Biochemist: The target is a bacterial methyltransferase type 11 domain-containing protein: MSSAAQHPNTEADTEAGQAVYSPWVLRVYDFWVLALSNRLAWRCSSPRILAHYDAHVGARHLDVGVGSGWFLDRARFPASPELWLLDLNANSLRFTAERVARYQPKSVRADVLAPVDLPAGHFESIALNYLMHCLPGGFESKGAAFAHLAPALAPAGVLFGSTILNVGVDHNLFGRKLVSVYNDKGIFGNASDGLEGLRAALERSFEIVDIEVVGTVALFSARQPKP

The starting nanobody is: QVQLQESGGGLVQPGGSLRLSCAASGFTFSDYFMSWVRQAPGEGREWVSVIFPFVDAAYYVDSVKGRFTIARDNVKNTLYLLMDSLKSDDTAVYYCAKTTFSPYRDLYLYWGQGTQVTVSS

Computed backbone of the complex, before any changes:
């Protein structure tokens, strides 16, 4: 019986509203994630992940698991986008929508591990950037996210993303510590995440799958959704 | 229950030094970002410094760089702020703060009661 899967000791927001969402605080968190963790722990730089995003993003775009919106805010859309945001966390949606308010995004509060109500064949691109490692379960179950999203992808569209692997990759000391702590606190769910599981999960829904592993990060893209 | 108890404040002359301490309990101290935040009279709260978990790294607001040092003792679950070359502009209530450990999602602070630092000639 797992008691730690979803609720790290991240105290309920008893002091909610005292938090200062200042540019300085955001820079500290962005530095931890983008400069320290990506470069030193996962060994896949933020510019590399952004380049992957820029190579695939289209003008009708859905971002799933929006986080702080850093990559989305810096993405080079091919035209003024129709942007949709999907996340289970209402605060993440609000925060990211404000960060990219210039695009007037549409927000969908949903769990991608359950069926989602999205317009069929609508999106030129769907991103799951730095998301799958945060979802519970192995790829045999959480790969359902790809199946739930595939119907919303246009026939010529691309589903793409990035995720931190744990199986079949070499974590350094820093990375091993972070993976251990994050899984213990329910922030990550990637204990069994490996390249072959990711490929199999994508191939259940897509005819064309490309995956490149940089450090411990898988950068993936998938095209031609299966009927 | 998360508890943060600041101490070590006081009255000091310009150029003087103080060491602030923050005793922490109710959470796994070593796993979290820990910060000092200050509030001068009539002003909003200002981030002073943050110390990272797991790595030997810290950030400082420009106005205190070279004068203040943040440190943590993960055995005693205690956060420190070593303040040297104090200026009148440093007069404020200083708060110890724990940040939520979800860097991709919510940014919430939980902080203590604060300790007064007054720099006056």
């Amino acid at each position: 019986m797992s008691s730690a899967a979803q609720h790290p000791n991240t105290e309920a927001d008893t002091e909610a509203g005292q938090a200062v969402y200042s540019p300085w605080v955001l820079r500290v968190y962005d530095f931890w994630v983008l400069a320290l963790s990506n470069r030193l722990a996962w060994r896949c730089s933020s510019p590399r992940i952004l380049a992957h995003y820029d190579a695939h993003v289209g003008a009708r775009h859905l971002d799933v698991g929006v986080g702080s919106g850093w990559f989305l805010d810096r993405a080079r859309f091919p035209a003024s986008p129709e942007l949709w945001l999907l996340d289970l966390n209402a605060n993440s949606l609000r925060f990211t929508a404000e960060r990219v308010a210039r695009y007037q995004p549409k927000s969908v509060r949903a769990d991608v591990l359950a069926p989602v109500d999205l317009p069929a064949g609508h999106f030129e691109s769907i991103a799951l950037n730095y998301l799958m490692h945060c979802l519970p379960g192995g790829f045999e179950s959480k790969g359902a996210a790809f199946a739930h999203l595939a119907p919303a992808l246009a026939p010529a569209g691309v589903l793409f993303g990035s995720t931190i692997l744990n199986v079949g990759v070499d974590h350094n000391l820093f990375g091993r510590k972070l993976v251990s702590v994050y899984n213990d606190k329910g922030i990550f769910g990637n204990a069994s995440d490996g390249l072959e599981g990711l490929r199999a999960a994508l191939e259940r829904s897509f005819e064309i799958v490309d995956i490149e592993v940089v450090g411990t990060v898988a950068l993936f893209s998938a095209r031609q959704p299966k009927p | 229950q998360v508890q943060l108890q600041e101490s070590g404040g006081g009255l000091v002359q310009p150029g003087g030094s103080l060491r602030l301490s923050c005793a922490a309990s109710g959470f796994t101290f070593s796993d979290y970002f820990m910060s000092w935040v200050r509030q001068a009279p009539g002003e909003g709260r200002e981030w002073v410094s943050v110390i990272f978990p797991f790595v030997d790294a810290a950030y400082y607001v420009d106005s205190v760089k070279g004068r203040f040092t943040i440190a943590r003792d993960n055995v005693k679950n205690t956060l420190y702020l070593l303040m040297d070359s104090l200026k009148s502009d440093d007069t404020a209530v200083y708060y110890c703060a724990k940040t939520t450990f979800s860097p991709y999602r919510d940014l919430y602070l939980y902080w203590g009661q604060g300790t007064q630092v007054t720099v006056s000639s």

Structural biologist: All the structures and binding outcomes here are predictions, with no measurements behind them.

Biochemist: What does Y59L do in the binder's CDR2?

Structural biologist: Predicted binding is essentially unchanged. Neither version can be placed reliably on the target, so there are no contacts to compare. The starting design remains the parent sequence.

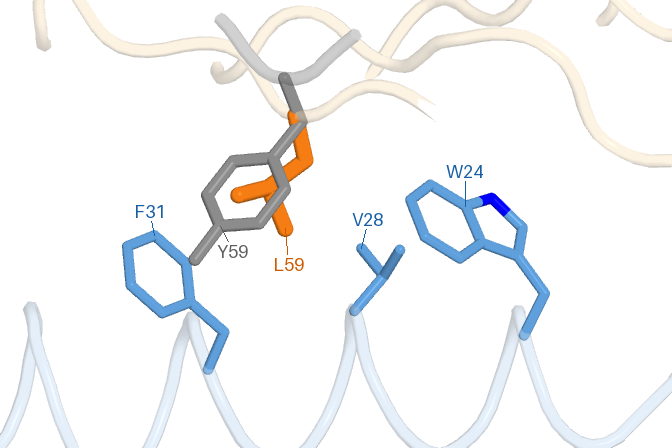
Y59L near target W24, V28 and F31, with the old side chain gray, the new one orange and target residues blue. In every panel, a dashed line is a polar contact in that particular model; a bond that most other predictions lack is treated as absent in the text.

Biochemist: What about Y59I with D106W and L107F in CDR3?

Structural biologist: That mutant is less likely to bind, by the model, and is dropped. There is still no dependable pose to explain why, and no single mutation can be blamed.

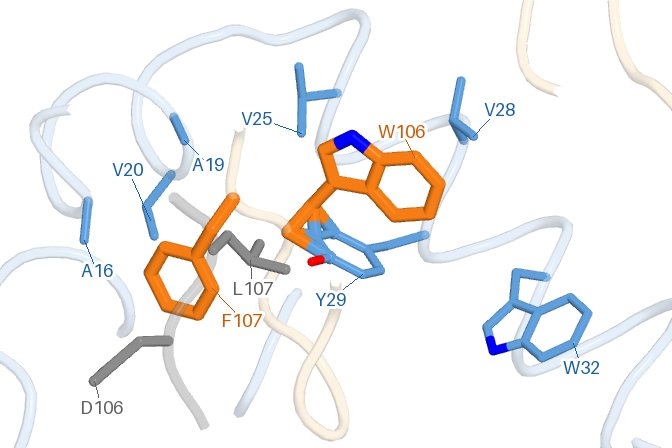
D106W and L107F near target V20, V25 and Y29, with the old binder laid onto the new pose.

Biochemist: And P53M, in CDR2?

Structural biologist: Predicted binding is improved, and P53M enters the parent sequence. A credible pose emerges, with the methionine against target W32 and Y182. Its flexible, nonpolar side chain probably suits those aromatic rings, though removing proline may also free the loop.

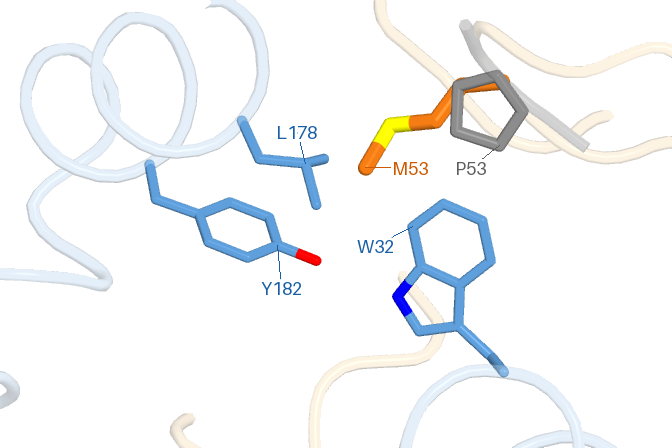
P53M beside target W32, L178 and Y182.

Biochemist: How do P103R, L107I and L109V fare together in CDR3?

Structural biologist: They are computed to be favorable, and all are kept. The pose shifts. Where the proline lay against target Y29 and V33, the arginine contacts target C134 and I187 and hydrogen-bonds to the C134 backbone. Binder positions 107 and 109 retain their backbone hydrogen bonds to target V20 and Q18, while the isoleucine adds packing with target S22 and L26.

Elsewhere, binder F33 meets target Y29 and binder W47 bonds to target S22, although binder D106 loses its bond to target Y21. This mutant alone cannot tell us which mutation matters most.

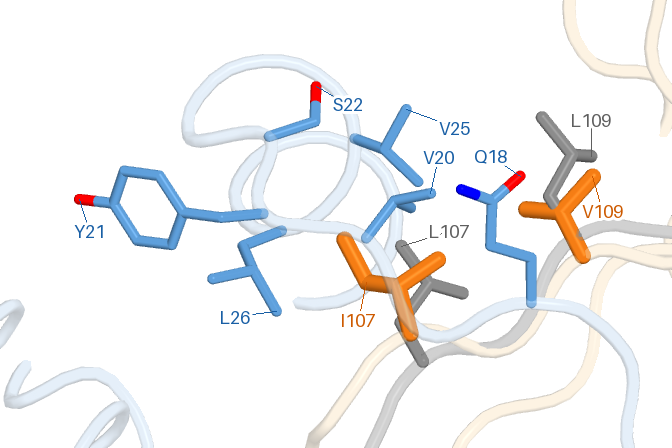
L107I and L109V alongside target Q18, V20, S22, V25 and L26.

Biochemist: What happens with F33P in CDR1?

Structural biologist: Predicted binding is sharply reduced, so phenylalanine stays. Its ring rests against target Y29 and W32, whereas proline makes no lasting contact. The binder shifts, losing hydrogen bonds to target K185 and S22. Lost aromatic packing is a likely cause, perhaps compounded by proline's constraint on the backbone.

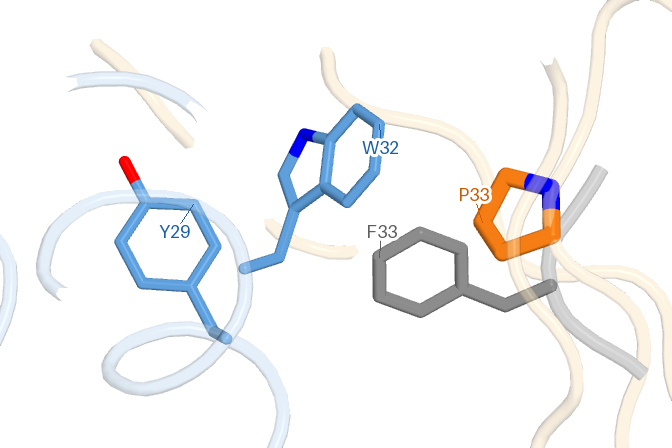
F33P beside target Y29 and W32.

Biochemist: Suppose Y59I is paired with F101Q in CDR3?

Structural biologist: The pair is predicted to boost binding and is carried forward. Binder I59 keeps the tyrosine's contacts with target W24 and V28 but here misses F31. Binder Q101 stays on target Y29 without the phenylalanine's reach to V25, and binder T99 gains a hydrogen bond to that same tyrosine. Both mutated residues touch less of the target, so their own contacts don't explain the gain, and neither can take sole credit.

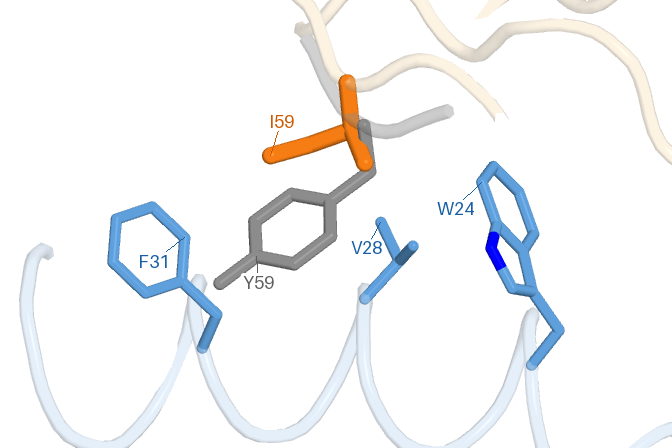
Y59I near target W24, V28 and F31.

Biochemist: What does T99L do in CDR3?

Structural biologist: By the model, this mutant is more likely to bind, and it becomes the parent sequence. Leucine gives up the hydrogen bond to target Y29 and only grazes that residue and V25. Meanwhile, binder Y104 gains a backbone hydrogen bond to target N89, binder W47 recovers its bond to target S22, and binder I107 trades target Y29 for V20. The benefit may be indirect, with leucine helping its neighbors settle.

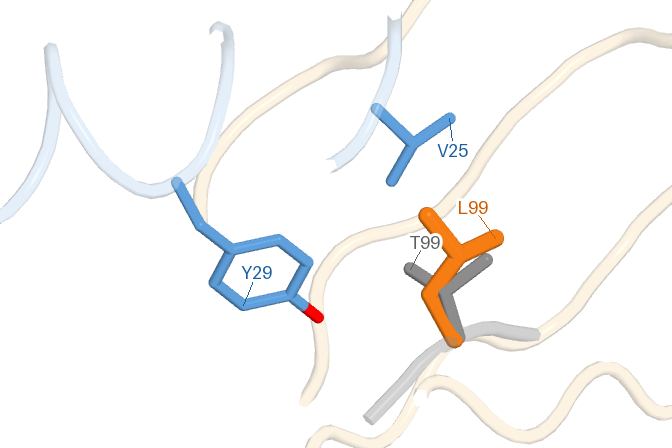
T99L beside target V25 and Y29.

Biochemist: And S102L, further along that loop?

Structural biologist: It is computed to be unfavorable, so serine remains. The serine has no persistent partner, and leucine merely brushes target I187. Binder R103 loses its packing on I187, and binder I107 slips off target V20, suggesting that the added bulk disturbs more useful contacts.

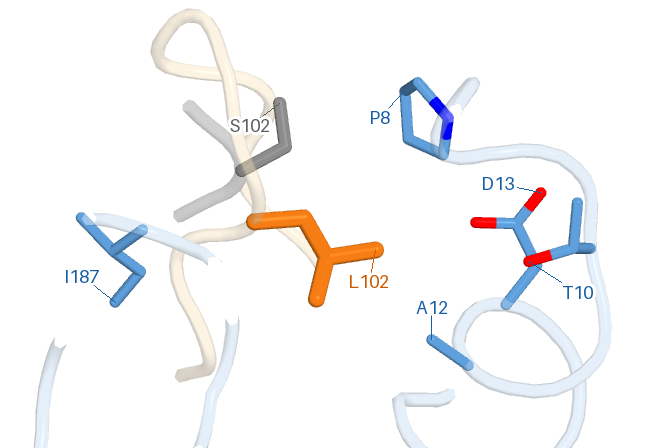
S102L near target P8, T10, A12, D13 and I187.

Biochemist: How does I107F in CDR3 compare with the parent sequence?

Structural biologist: Predicted binding is reduced, and the mutation is set aside. The backbone bond to target V20 survives, as does packing on V25 and L26, but the ring lies against target Y29 instead of V20. Binder W47, V55 and I59 also shed contacts. Phenylalanine may be too bulky to sit as isoleucine does.

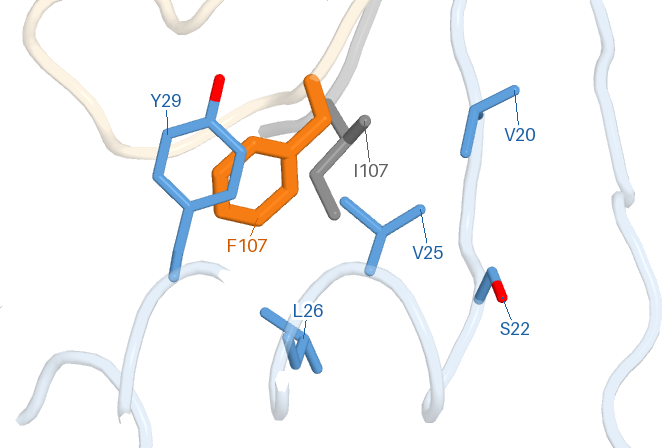
I107F among target V20, S22, V25, L26 and Y29.

Biochemist: What about Q101E, R103Y and Y104G, all in CDR3?

Structural biologist: Together they are predicted to diminish binding, and none is kept. Glutamate still rests on target Y29. The new tyrosine, however, only skims target A4 and N89, where arginine hydrogen-bonded to the backbone of target C134 and G186. Glycine gives up binder Y104's packing on target L88 and N89 and its backbone bonds to N89 and S92. Either loss could matter, as could the more negative charge.

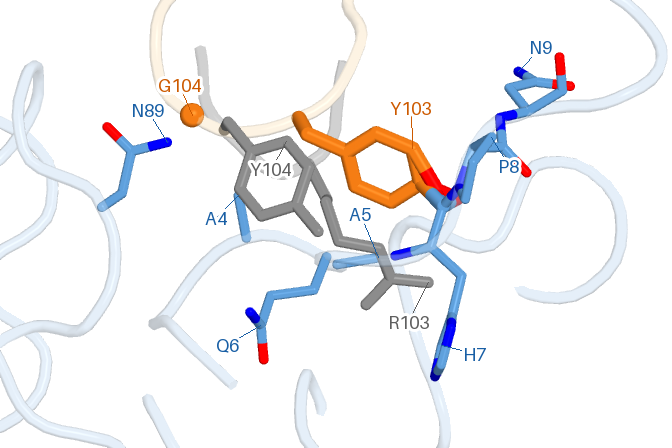
R103Y and Y104G near target A4, P8 and N89, with the old binder laid onto the new pose.

Biochemist: What comes of V50Y in CDR2?

Structural biologist: That mutant is far less likely to bind, by the model, so valine stays. Valine nestles against target W24 and V28, while the mutant has no reliable pose. A large ring probably cannot fit so close to that helix.

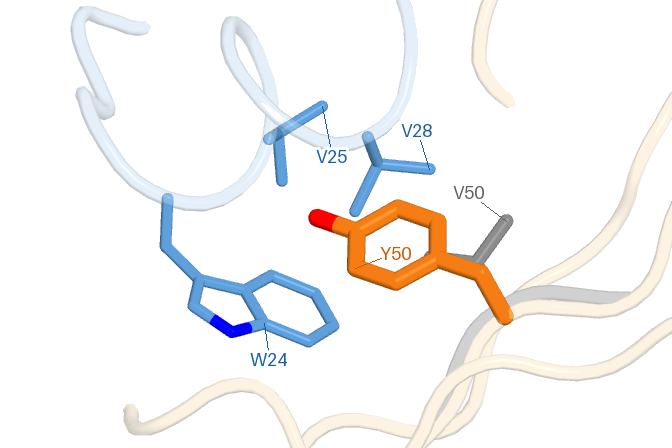
V50Y near target W24, V25 and V28, with the mutant laid onto the earlier design's pose.

Biochemist: And V109Q, toward the end of CDR3?

Structural biologist: It is computed to be unfavorable and is not adopted. Glutamine preserves both the backbone bond to target Q18 and the contact with V20, but a polar amide is presumably a poorer partner for that nonpolar side chain. Binder Y108 also loses target A16, and binder R103 loses target I187.

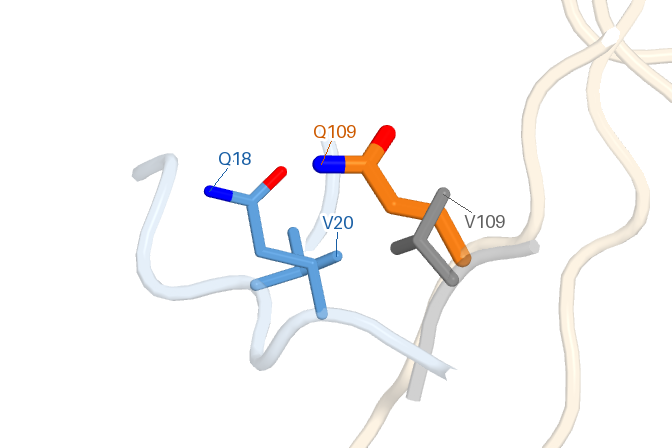
V109Q beside target Q18 and V20.

Biochemist: What if I107L restores the original CDR3 residue?

Structural biologist: Predicted binding is reduced, so isoleucine stays. Leucine keeps the backbone bond to target V20 and packs against V20 and V25, but touches target Y29 in place of L26. This isolates one of the earlier combined mutations: in the present parent sequence, isoleucine is preferred. Since the two are the same size, branching is the likely reason.

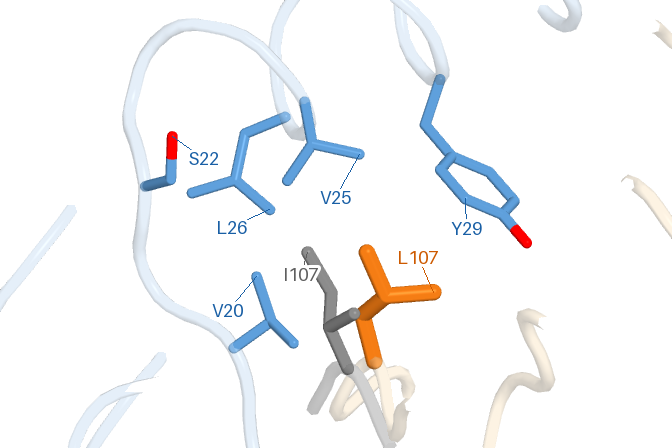
I107L among target V20, S22, V25, L26 and Y29.

Biochemist: How about Y32W in CDR1, with F52I and M53I in CDR2?

Structural biologist: They are predicted to diminish binding greatly, and the parent sequence stands. There, binder Y32 lies against target K185, binder F52 spans target V28, F31, W32 and L36, and binder M53 meets target W32 and Y182. The mutant cannot be placed with confidence. The isoleucines may lack the reach to cover this hydrophobic surface, but the tryptophan could equally be responsible.

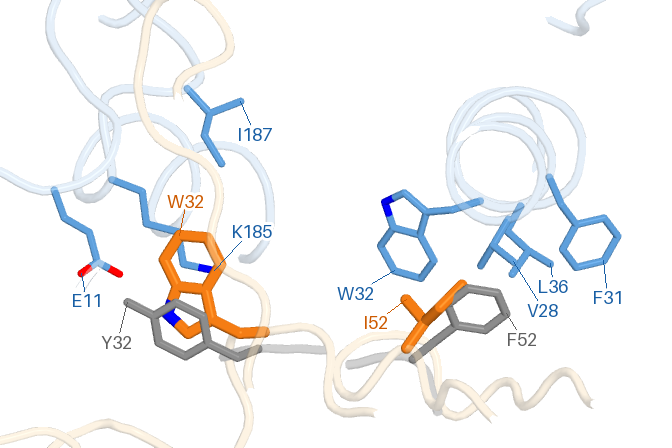
F52I and Y32W near target V28, F31, W32, L36 and K185, with the mutant laid onto the earlier design's pose.

Biochemist: What does Y32R do by itself?

Structural biologist: It is computed to be strongly unfavorable, so tyrosine is retained. No trustworthy pose remains. The ring's packing against target K185 may be important, and arginine would also bring a positive charge near that lysine, though repulsion is only an inference.

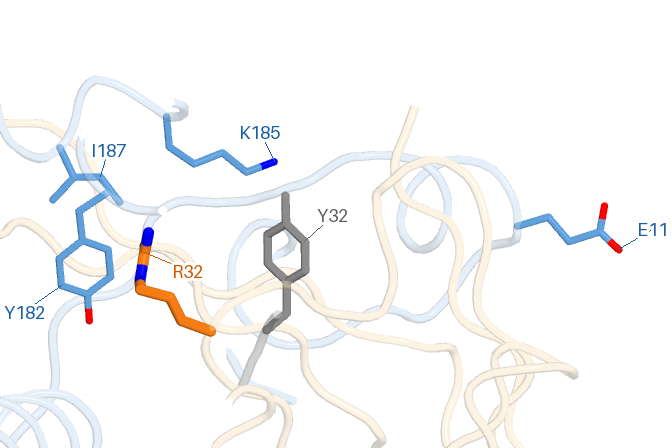
Y32R near target E11, Y182, K185 and I187.

Biochemist: And F33H, next door in CDR1?

Structural biologist: The model makes this mutant less likely to bind, and it is dropped. Histidine still contacts target Y29 and W32, but packing elsewhere on target S22, V20 and A16 is lost. A smaller, more polar ring seems a partial substitute, consistent with a milder setback than proline's.

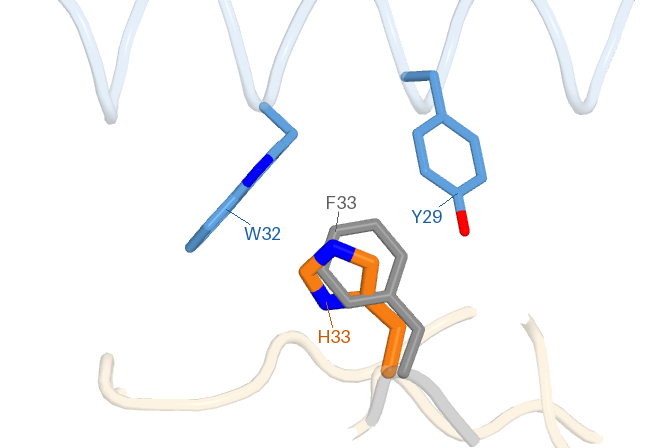
F33H beside target Y29 and W32.

Biochemist: Which design comes out best overall?

Structural biologist: The one carrying P53M, Y59I, T99L, F101Q, P103R, L107I and L109V. Its predicted binding is greatly improved over the start, and its interface is modelled with confidence.

Its sequence is: QVQLQESGGGLVQPGGSLRLSCAASGFTFSDYFMSWVRQAPGEGREWVSVIFMFVDAAIYVDSVKGRFTIARDNVKNTLYLLMDSLKSDDTAVYYCAKLTQSRYRDIYVYWGQGTQVTVSS

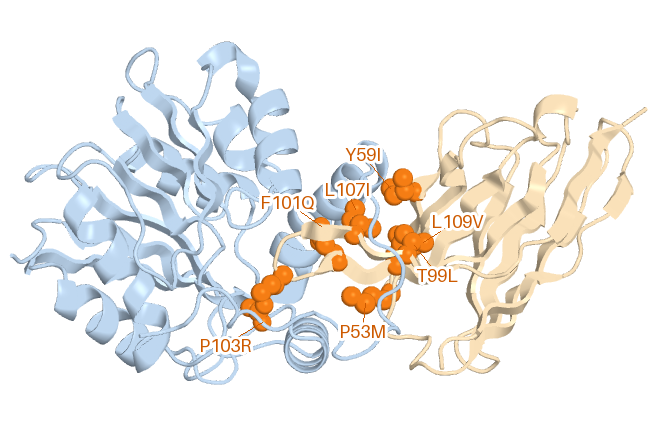
The whole final complex, with the target pale blue, the binder pale orange and side chains that differ from the start as orange spheres.

Biochemist: So what does this target want from a binder?

Structural biologist: The predictions favor closely fitted hydrophobic side chains against the target's helical surface, around W24, V28, Y29, W32 and Y182. On the binder, that means phenylalanine at 33, compact valine at 50 and flexible methionine at 53, with tyrosine at 32 against target K185. Binder W47, F52, F54 and I59 extend this packing, though their individual contributions are not isolated.

In CDR3, the predictions favor backbone pairing with target V20 and Q18, supported by the branched, nonpolar binder residues I107 and V109. Leucine is preferred to threonine at binder position 99 despite little direct contact. Binder R103, Y104 and D106 supply hydrogen bonds around target C134, G186 and N89, although the evidence for them comes only from combined mutations.

At binder positions, the predictions weigh most heavily against proline at 33, tyrosine at 50, arginine at 32 and the combination of Y32W, F52I and M53I. They also disfavor histidine at 33, leucine at 102, leucine or phenylalanine at 107, and glutamine at 109. Several of these keep their main contacts, which suggests that a side chain must match its partner in shape and polarity as well as reach it.